User: What chemical problem does this site pose for a nanobody?

Expert: The target is a DUF995 domain-containing protein from Pseudomonadota. Its site mixes acidic, basic and aromatic side chains across strands, loops and a bit of helix. A binder must cover greasy patches while finding partners for the polar groups it shields from water.

User: Here are the sequences, numbered sequentially along each chain rather than by an antibody scheme.

Target: MSKLAFAVLGSLVAMSAFAQDSAVKMTRDELLSFLPGTKVTHISSGGSERHWTNEPDGSLYATTNNKNYGSATGSQTTGKAGRWKVSDEGKYCVEIDWKRASEDWCASVLKGEGDAYYLNKVDDKHKIVFVK

Starting nanobody: QVQLVESGGGLVQAGGSLKVSCAASGRTSSIDVMAWFRQAPGKEREFVSGISDEDFRAYADSVKGRFTISRDNTKNTVSLQMDSLKPEDTAVYYCAAARDSWGGLVSEKDVDYWGQGTQVTVSS

A model of the two together, with the target as the first chain:
Amino acid sequence: MSKLAFAVLGSLVAMSAFAQDSAVKMTRDELLSFLPGTKVTHISSGGSERHWTNEPDGSLYATTNNKNYGSATGSQTTGKAGRWKVSDEGKYCVEIDWKRASEDWCASVLKGEGDAYYLNKVDDKHKIVFVK
Amino acid sequence: QVQLVESGGGLVQAGGSLKVSCAASGRTSSIDVMAWFRQAPGKEREFVSGISDEDFRAYADSVKGRFTISRDNTKNTVSLQMDSLKPEDTAVYYCAAARDSWGGLVSEKDVDYWGQGTQVTVSS
């Protein structure tokens, strides 16, 4: 029991190090094979959510529960058309024109253990959910 | 604690340009997004532009194409270059910082720290 407890503590530290060391930037070809048809979710620590699907034709339809950008009437769900692509440099790029503001970004996609994915850096703040 | 100090406000003629800057100090490692809000007299404070620690940028529709946000990570400074200024851009501009964001977008309710503001006045 005591050796397992020490191994568990050591495993937790090693697991953190392994997660950082094991996250690998996905290549352009990997992204082109992986992203079409994926469902995407991002949830901020404040509970703001964005959801869309990377449609195979490069379109997307995004929804949000953020009333300041999604609906003038206070609806928690509002959809907006956008586009996605994989750049020549192998980055995942997204454009969304919300009601009062727009976003337009490109990011490296890092694949961690299991179904963990991150944009640009491996930490909780950069976590993004991809579901096939 | 994080302290935000704005600078660079002033009076400018319509069609002119102005750059405002915000320096962050204290425990800045907890900040993911820096943003600008503005408030004109008698109006609600509104989002202007934001930039994440990975350079994701967002702009309000009213300023897109005229304003450019940038960041200098070595000095924990965010700047807003404002070109083609109009009288309706007259407002107090507030620097804001948040732990977590949405591609550079930040809702006022998610702001953790506010600066004291800097006045920008655009004359006709």

How do they meet?

Expert: All structures and binding changes here are computed, not measured. The binder's CDR2 lies along a target strand, with Phe56 against the target's Trp105 and Ala107. Its CDR3 reaches the target's Arg50 and Tyr69, and its Asp32 and framework Lys64 form salt bridges to Lys125 and Asp97. Each candidate is compared with the working design, the best so far.

User: What happens with F56M and A58K in CDR2?

Expert: The candidate is a much poorer predicted binder, with no reliable placement on the target. Methionine removes the ring that rested on the target's Trp105 and Ala107, while lysine adds length and charge where alanine only grazed Ser102. Either could be responsible.

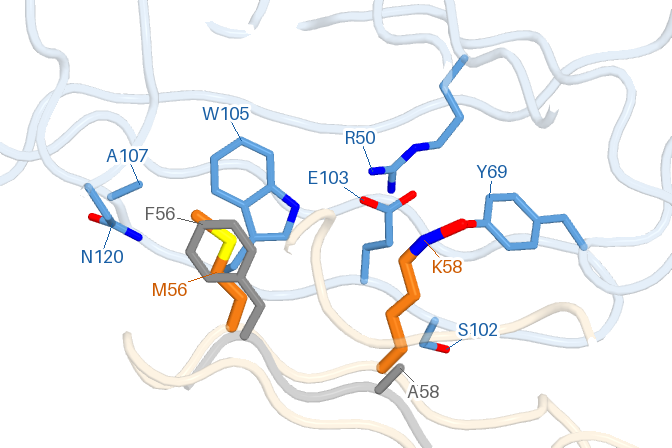
F56M and A58K near the target's Ser102, Trp105 and Ala107, with old side chains gray, new ones orange and target residues blue. Here and below, any dashes link polar atoms that lie close in one sampled model; the discussion ignores those that don't recur across predictions.

User: And R57N in CDR2 with G103R in CDR3?

Expert: The modelled interaction gets weaker, and the binding position becomes uncertain. The binder's Arg57 only brushed the target's Glu103 and Asp104, and its Gly103 brushed Arg50 and Glu103. A new arginine might crowd or repel the target's Arg50, though that is an inference.

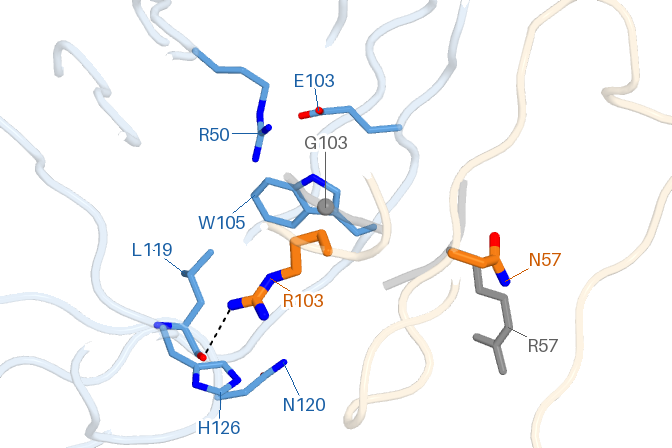
G103R and R57N with the target's Arg50, Glu103 and Trp105.

User: What about Y59F in CDR2 and W102L in CDR3?

Expert: This is a better predicted binder and becomes the working design. Binder position 59 keeps its backbone hydrogen bond to the target's Ser102, which needs no tyrosine hydroxyl. The binder's Trp102 lay against Arg50 and hydrogen-bonded to Glu103; leucine gives up that bond but nestles among His42, Arg50, Trp105 and Leu119. The smaller side chain may seat the loop better, as CDR3 also gains backbone bonds to Arg50 and Tyr69.

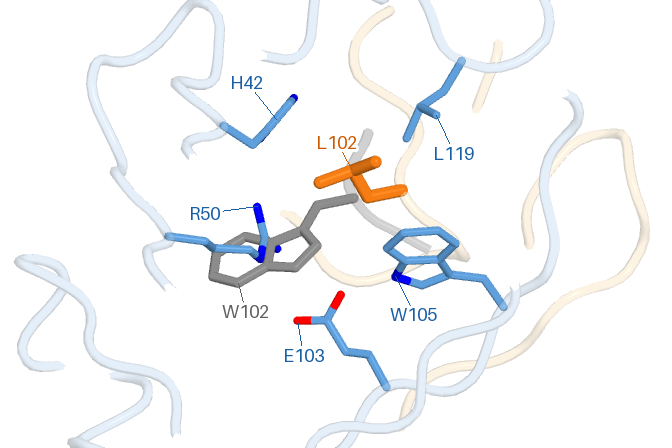
W102L among the target's His42, Arg50, Trp105 and Leu119, with the old binder laid onto the new pose.

User: How do G103Y and K109E, both in CDR3, fare?

Expert: They strengthen the modelled interaction, and both are carried forward. Where glycine hardly reached the target's Trp105, tyrosine lays a ring against His42, Arg50 and Trp105 and hydrogen-bonds to His42. Such flat groups make good stacking partners. The binder's Glu109 trades lysine's contact with Gly46 for a hydrogen bond to Asn68. Its Leu102 leaves Trp105 and now lies against Lys125 and His126.

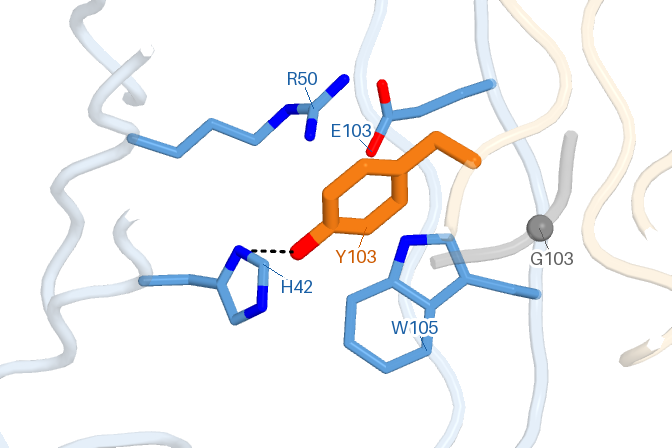
G103Y beside the target's His42, Arg50 and Trp105.

User: Suppose we make R57H and Y103V.

Expert: The modelled interaction gets far weaker. Valine still touches the target's Trp105 but loses His42 and Arg50, probably because it is too short. The binder's His57 lacks the backbone hydrogen bond that Arg57 now makes with the target's Asp104, and bonds to Asn120, Arg100 and Ser45 also vanish.

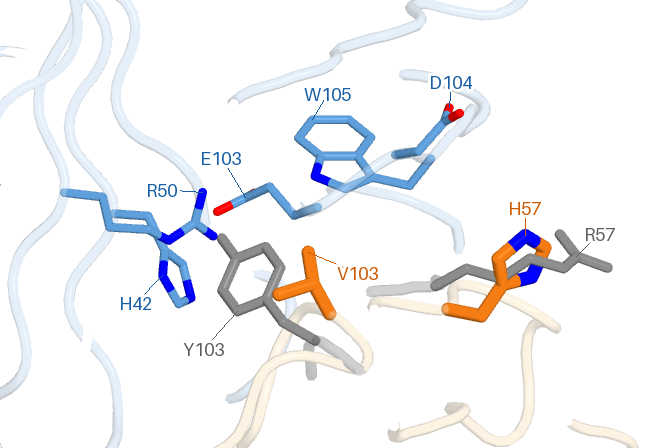
Y103V and R57H with the target's His42, Arg50, Asp104 and Trp105.

User: What do D53W and A58L do in CDR2?

Expert: They give a much poorer predicted binder. Tryptophan replaces a salt bridge to the target's Lys125 with contacts along Lys121, Lys125 and His126, and leucine reaches beyond Glu103 to Tyr69. The added bulk may explain why the nanobody shifts, with its Glu54 losing Asn120 and Lys121 and its Phe56 losing Ala107.

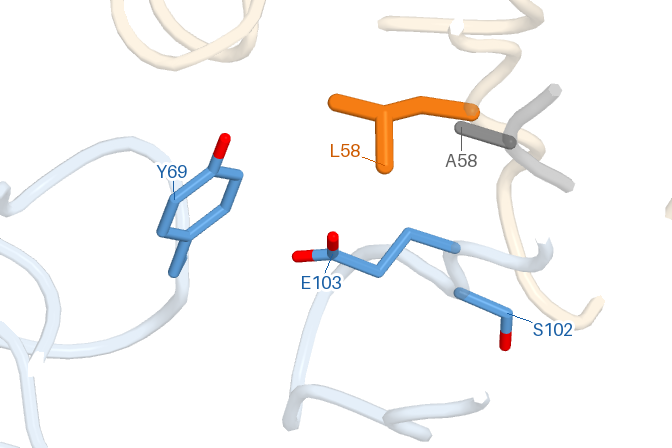
A58L near the target's Tyr69, Ser102 and Glu103.

User: And D53W paired with F59Y?

Expert: Again the modelled interaction is far weaker, now without a dependable pose. The binder's Tyr59 made the same backbone bond to the target's Ser102 in the starting design, so suspicion falls more on tryptophan, which puts a bulky neutral group in place of an acid facing Lys125.

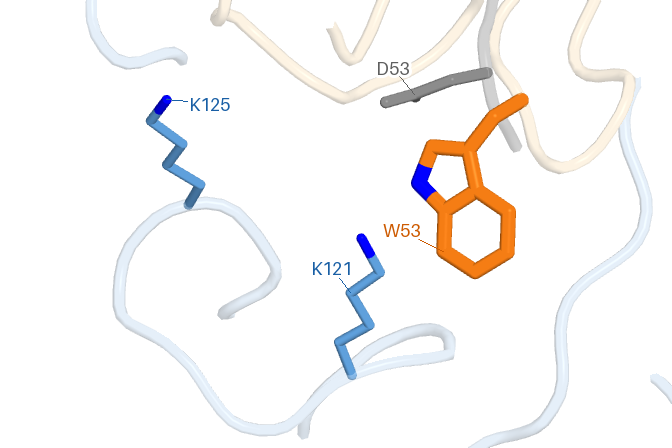
D53W beside the target's Lys121 and Lys125.

User: What comes of L102H and Y103I?

Expert: A much poorer predicted binder results, and its position cannot be trusted. Histidine brings polarity where leucine leaned on the target's Lys125 and His126. Isoleucine, branched like valine, lacks the flat face that tyrosine offered His42, Arg50 and Trp105.

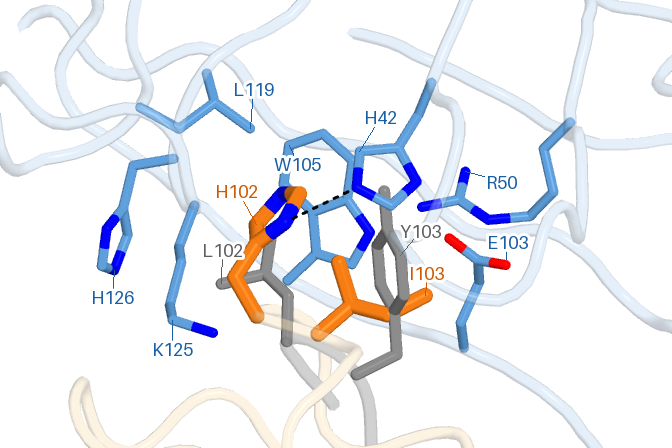
L102H and Y103I with the target's His42, Arg50, Trp105, Lys125 and His126.

User: How about S101G and Y103W in CDR3?

Expert: The modelled interaction weakens sharply. Tryptophan keeps tyrosine's contacts, including the bond to the target's His42, and adds Leu119. Serine at binder position 101 only skimmed Lys125, and glycine skims Ser44 and Ser48. However, the binder's Glu54 loses its hydrogen bonds to Asn120 and His126. The larger ring or a looser loop may disturb the wider fit.

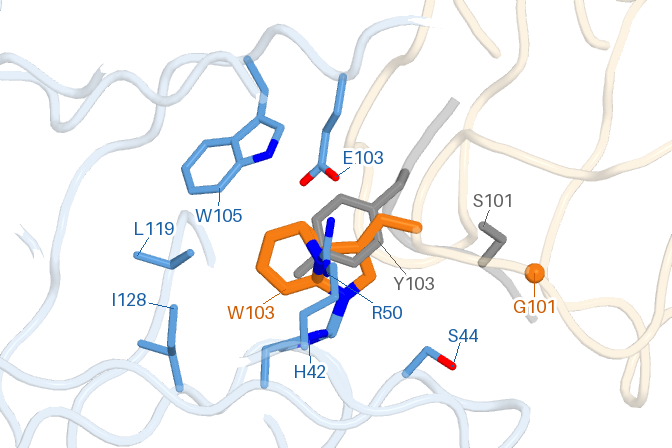
Y103W and S101G with the target's His42, Ser44, Arg50, Trp105 and Leu119.

User: What of R57K and L102M?

Expert: That makes a far poorer predicted binder. Lysine preserves the backbone bond to the target's Asp104, while methionine keeps His126 and swaps Lys125 for Leu119. The binder's Glu109 loses its bond to Asn68, but these modest differences do not explain so large a drop.

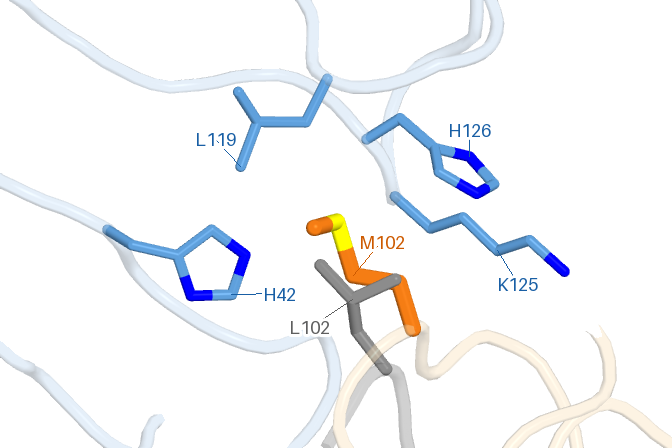
L102M near the target's Leu119, Lys125 and His126.

User: And E54R in CDR2 with L102R?

Expert: The modelled interaction is much weaker, and no credible complex emerges. The binder's Glu54 hydrogen-bonded to the target's Asn120 and His126 and formed a salt bridge with Lys121, while its Leu102 rested on Lys125 and His126. Both changes bring positive charge to a lysine-bearing patch, so repulsion is plausible.

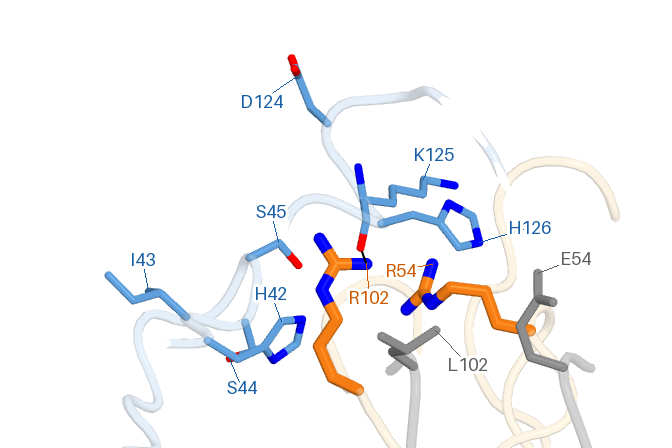
L102R and E54R with the target's His42, Lys125 and His126.

User: What happens with A98V and Y103F in CDR3?

Expert: The candidate is a much better predicted binder and takes over as the working design. Phenylalanine keeps the ring against the target's His42, Arg50 and Trp105 without the hydrogen bond, suggesting that the ring matters more than the hydroxyl. Neither alanine nor valine at binder position 98 steadily touches the target, though valine might brace the loop. The salt bridges from the binder's Asp53 and Glu54 disappear, so contacts alone do not explain the gain, and neither change can take sole credit.

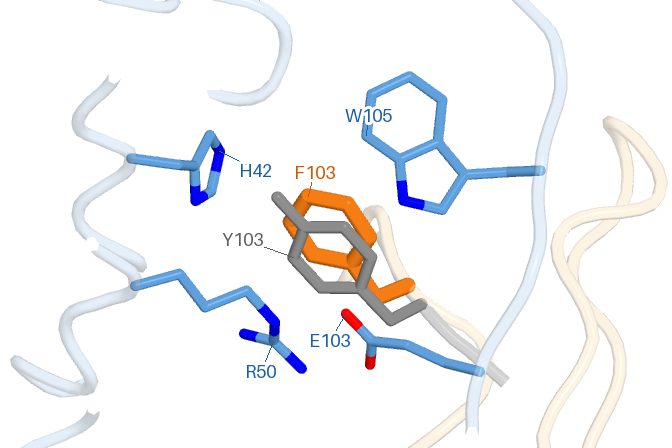
Y103F beside the target's His42, Arg50 and Trp105.

User: How do F56W and L102A compare?

Expert: They leave the modelled interaction far weaker. Tryptophan retains the target's Trp105 and Ala107, adds Leu119 and hydrogen-bonds to the Cys106 backbone. Alanine still touches Lys125 and His126 but loses the His42 contact that leucine now makes. The binder's Glu54 regains Lys121 but lets go of His126, so the new contacts may come at the cost of fit around these histidines.

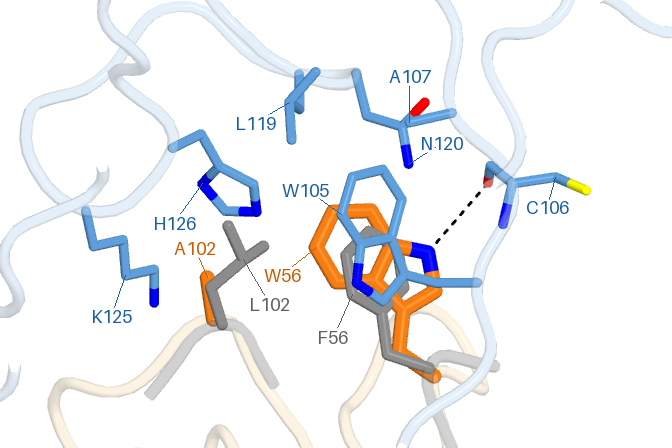
F56W and L102A with the target's Trp105, Cys106, Ala107, Lys125 and His126.

User: What about D100L and S107I in CDR3?

Expert: This is a poorer predicted binder. Aspartate hydrogen-bonded to the target's Ser45, which leucine scarcely reaches. Serine hydrogen-bonded to Asn68, whereas isoleucine merely rests against Asn68 and Tyr69. Greasy side chains probably cannot make up for the lost bonds to these polar loops.

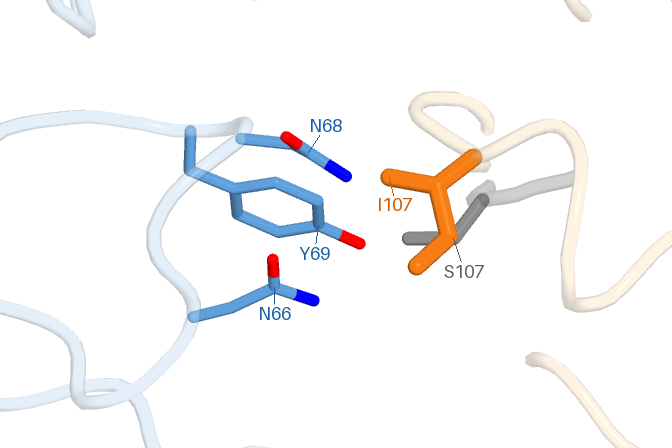
S107I near the target's Asn66, Asn68 and Tyr69.

User: And F59W with V106F in CDR3?

Expert: The modelled interaction becomes much weaker. Tryptophan keeps the backbone bond to the target's Ser102 and adds contact with Ser102 and Asp104. Where valine had no lasting contact, the binder's Phe106 lies on Tyr69 and bonds through its backbone to Asn68. Yet its Glu54 loses Asn120 and His126, as though bulk on one side pulls the other away.

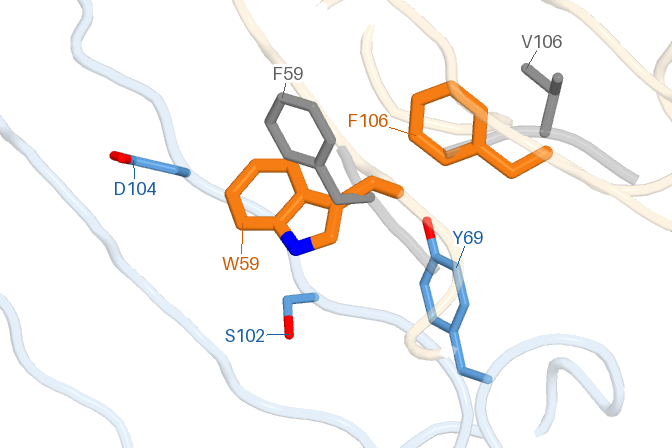
F59W and V106F with the target's Tyr69, Ser102 and Asp104.

User: What do F56P and F103R do?

Expert: They yield a far poorer predicted binder with no settled pose. Proline removes the ring contacting the target's Trp105 and Ala107 and constrains the CDR2 backbone. Arginine removes the other ring on Trp105 and could repel Arg50.

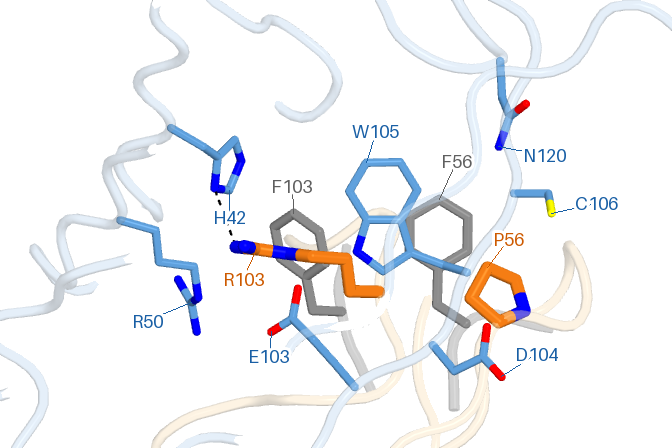
F103R and F56P with the target's His42, Arg50 and Trp105.

User: Which design comes out best, and what does this target want?

Expert: The best carries Y59F, A98V, W102L, G103F and K109E. It is a far better predicted binder than the start, with a confidently modelled interface.

Final nanobody: QVQLVESGGGLVQAGGSLKVSCAASGRTSSIDVMAWFRQAPGKEREFVSGISDEDFRAFADSVKGRFTISRDNTKNTVSLQMDSLKPEDTAVYYCAAVRDSLFGLVSEEDVDYWGQGTQVTVSS

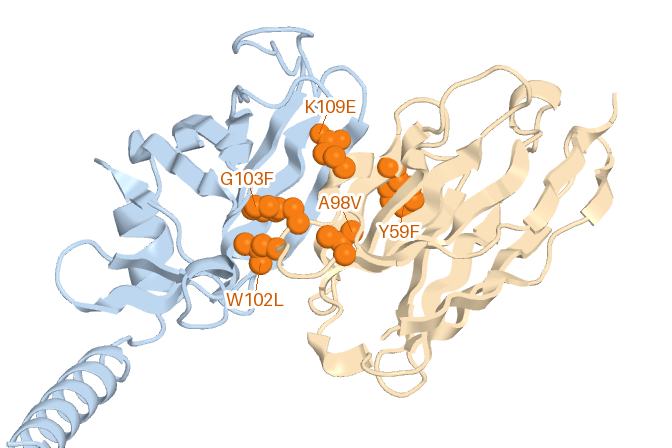
The final complex, with the target pale blue, the binder pale orange and side chains that differ from the start as orange spheres.

The predictions favor phenylalanines at binder positions 56 and 103, both against the target's Trp105, with the latter also meeting His42 and Arg50. Leucine suits position 102, beside His42, Lys125 and His126. The binder's Arg57, Phe59 and Asp61 pair through their backbones with the target's Asp104, Ser102 and Arg100, and position 58 stays small.

Around this core, they favor polar partners: the binder's Glu54 for Asn120 and His126, Asp100 for Ser45, Ser107 and Glu109 for Asn68, and Asp32 and Lys64 for Lys125 and Asp97.

Because the changes come in pairs, the cautions are inferences. The predictions disfavor arginine at binder positions 54, 102 and 103, branched aliphatic side chains at 103, greasy replacements at 100 and 107, and tryptophan at 53, 56, 59 or 103, whose extra contacts repeatedly coincide with Glu54 losing hydrogen bonds.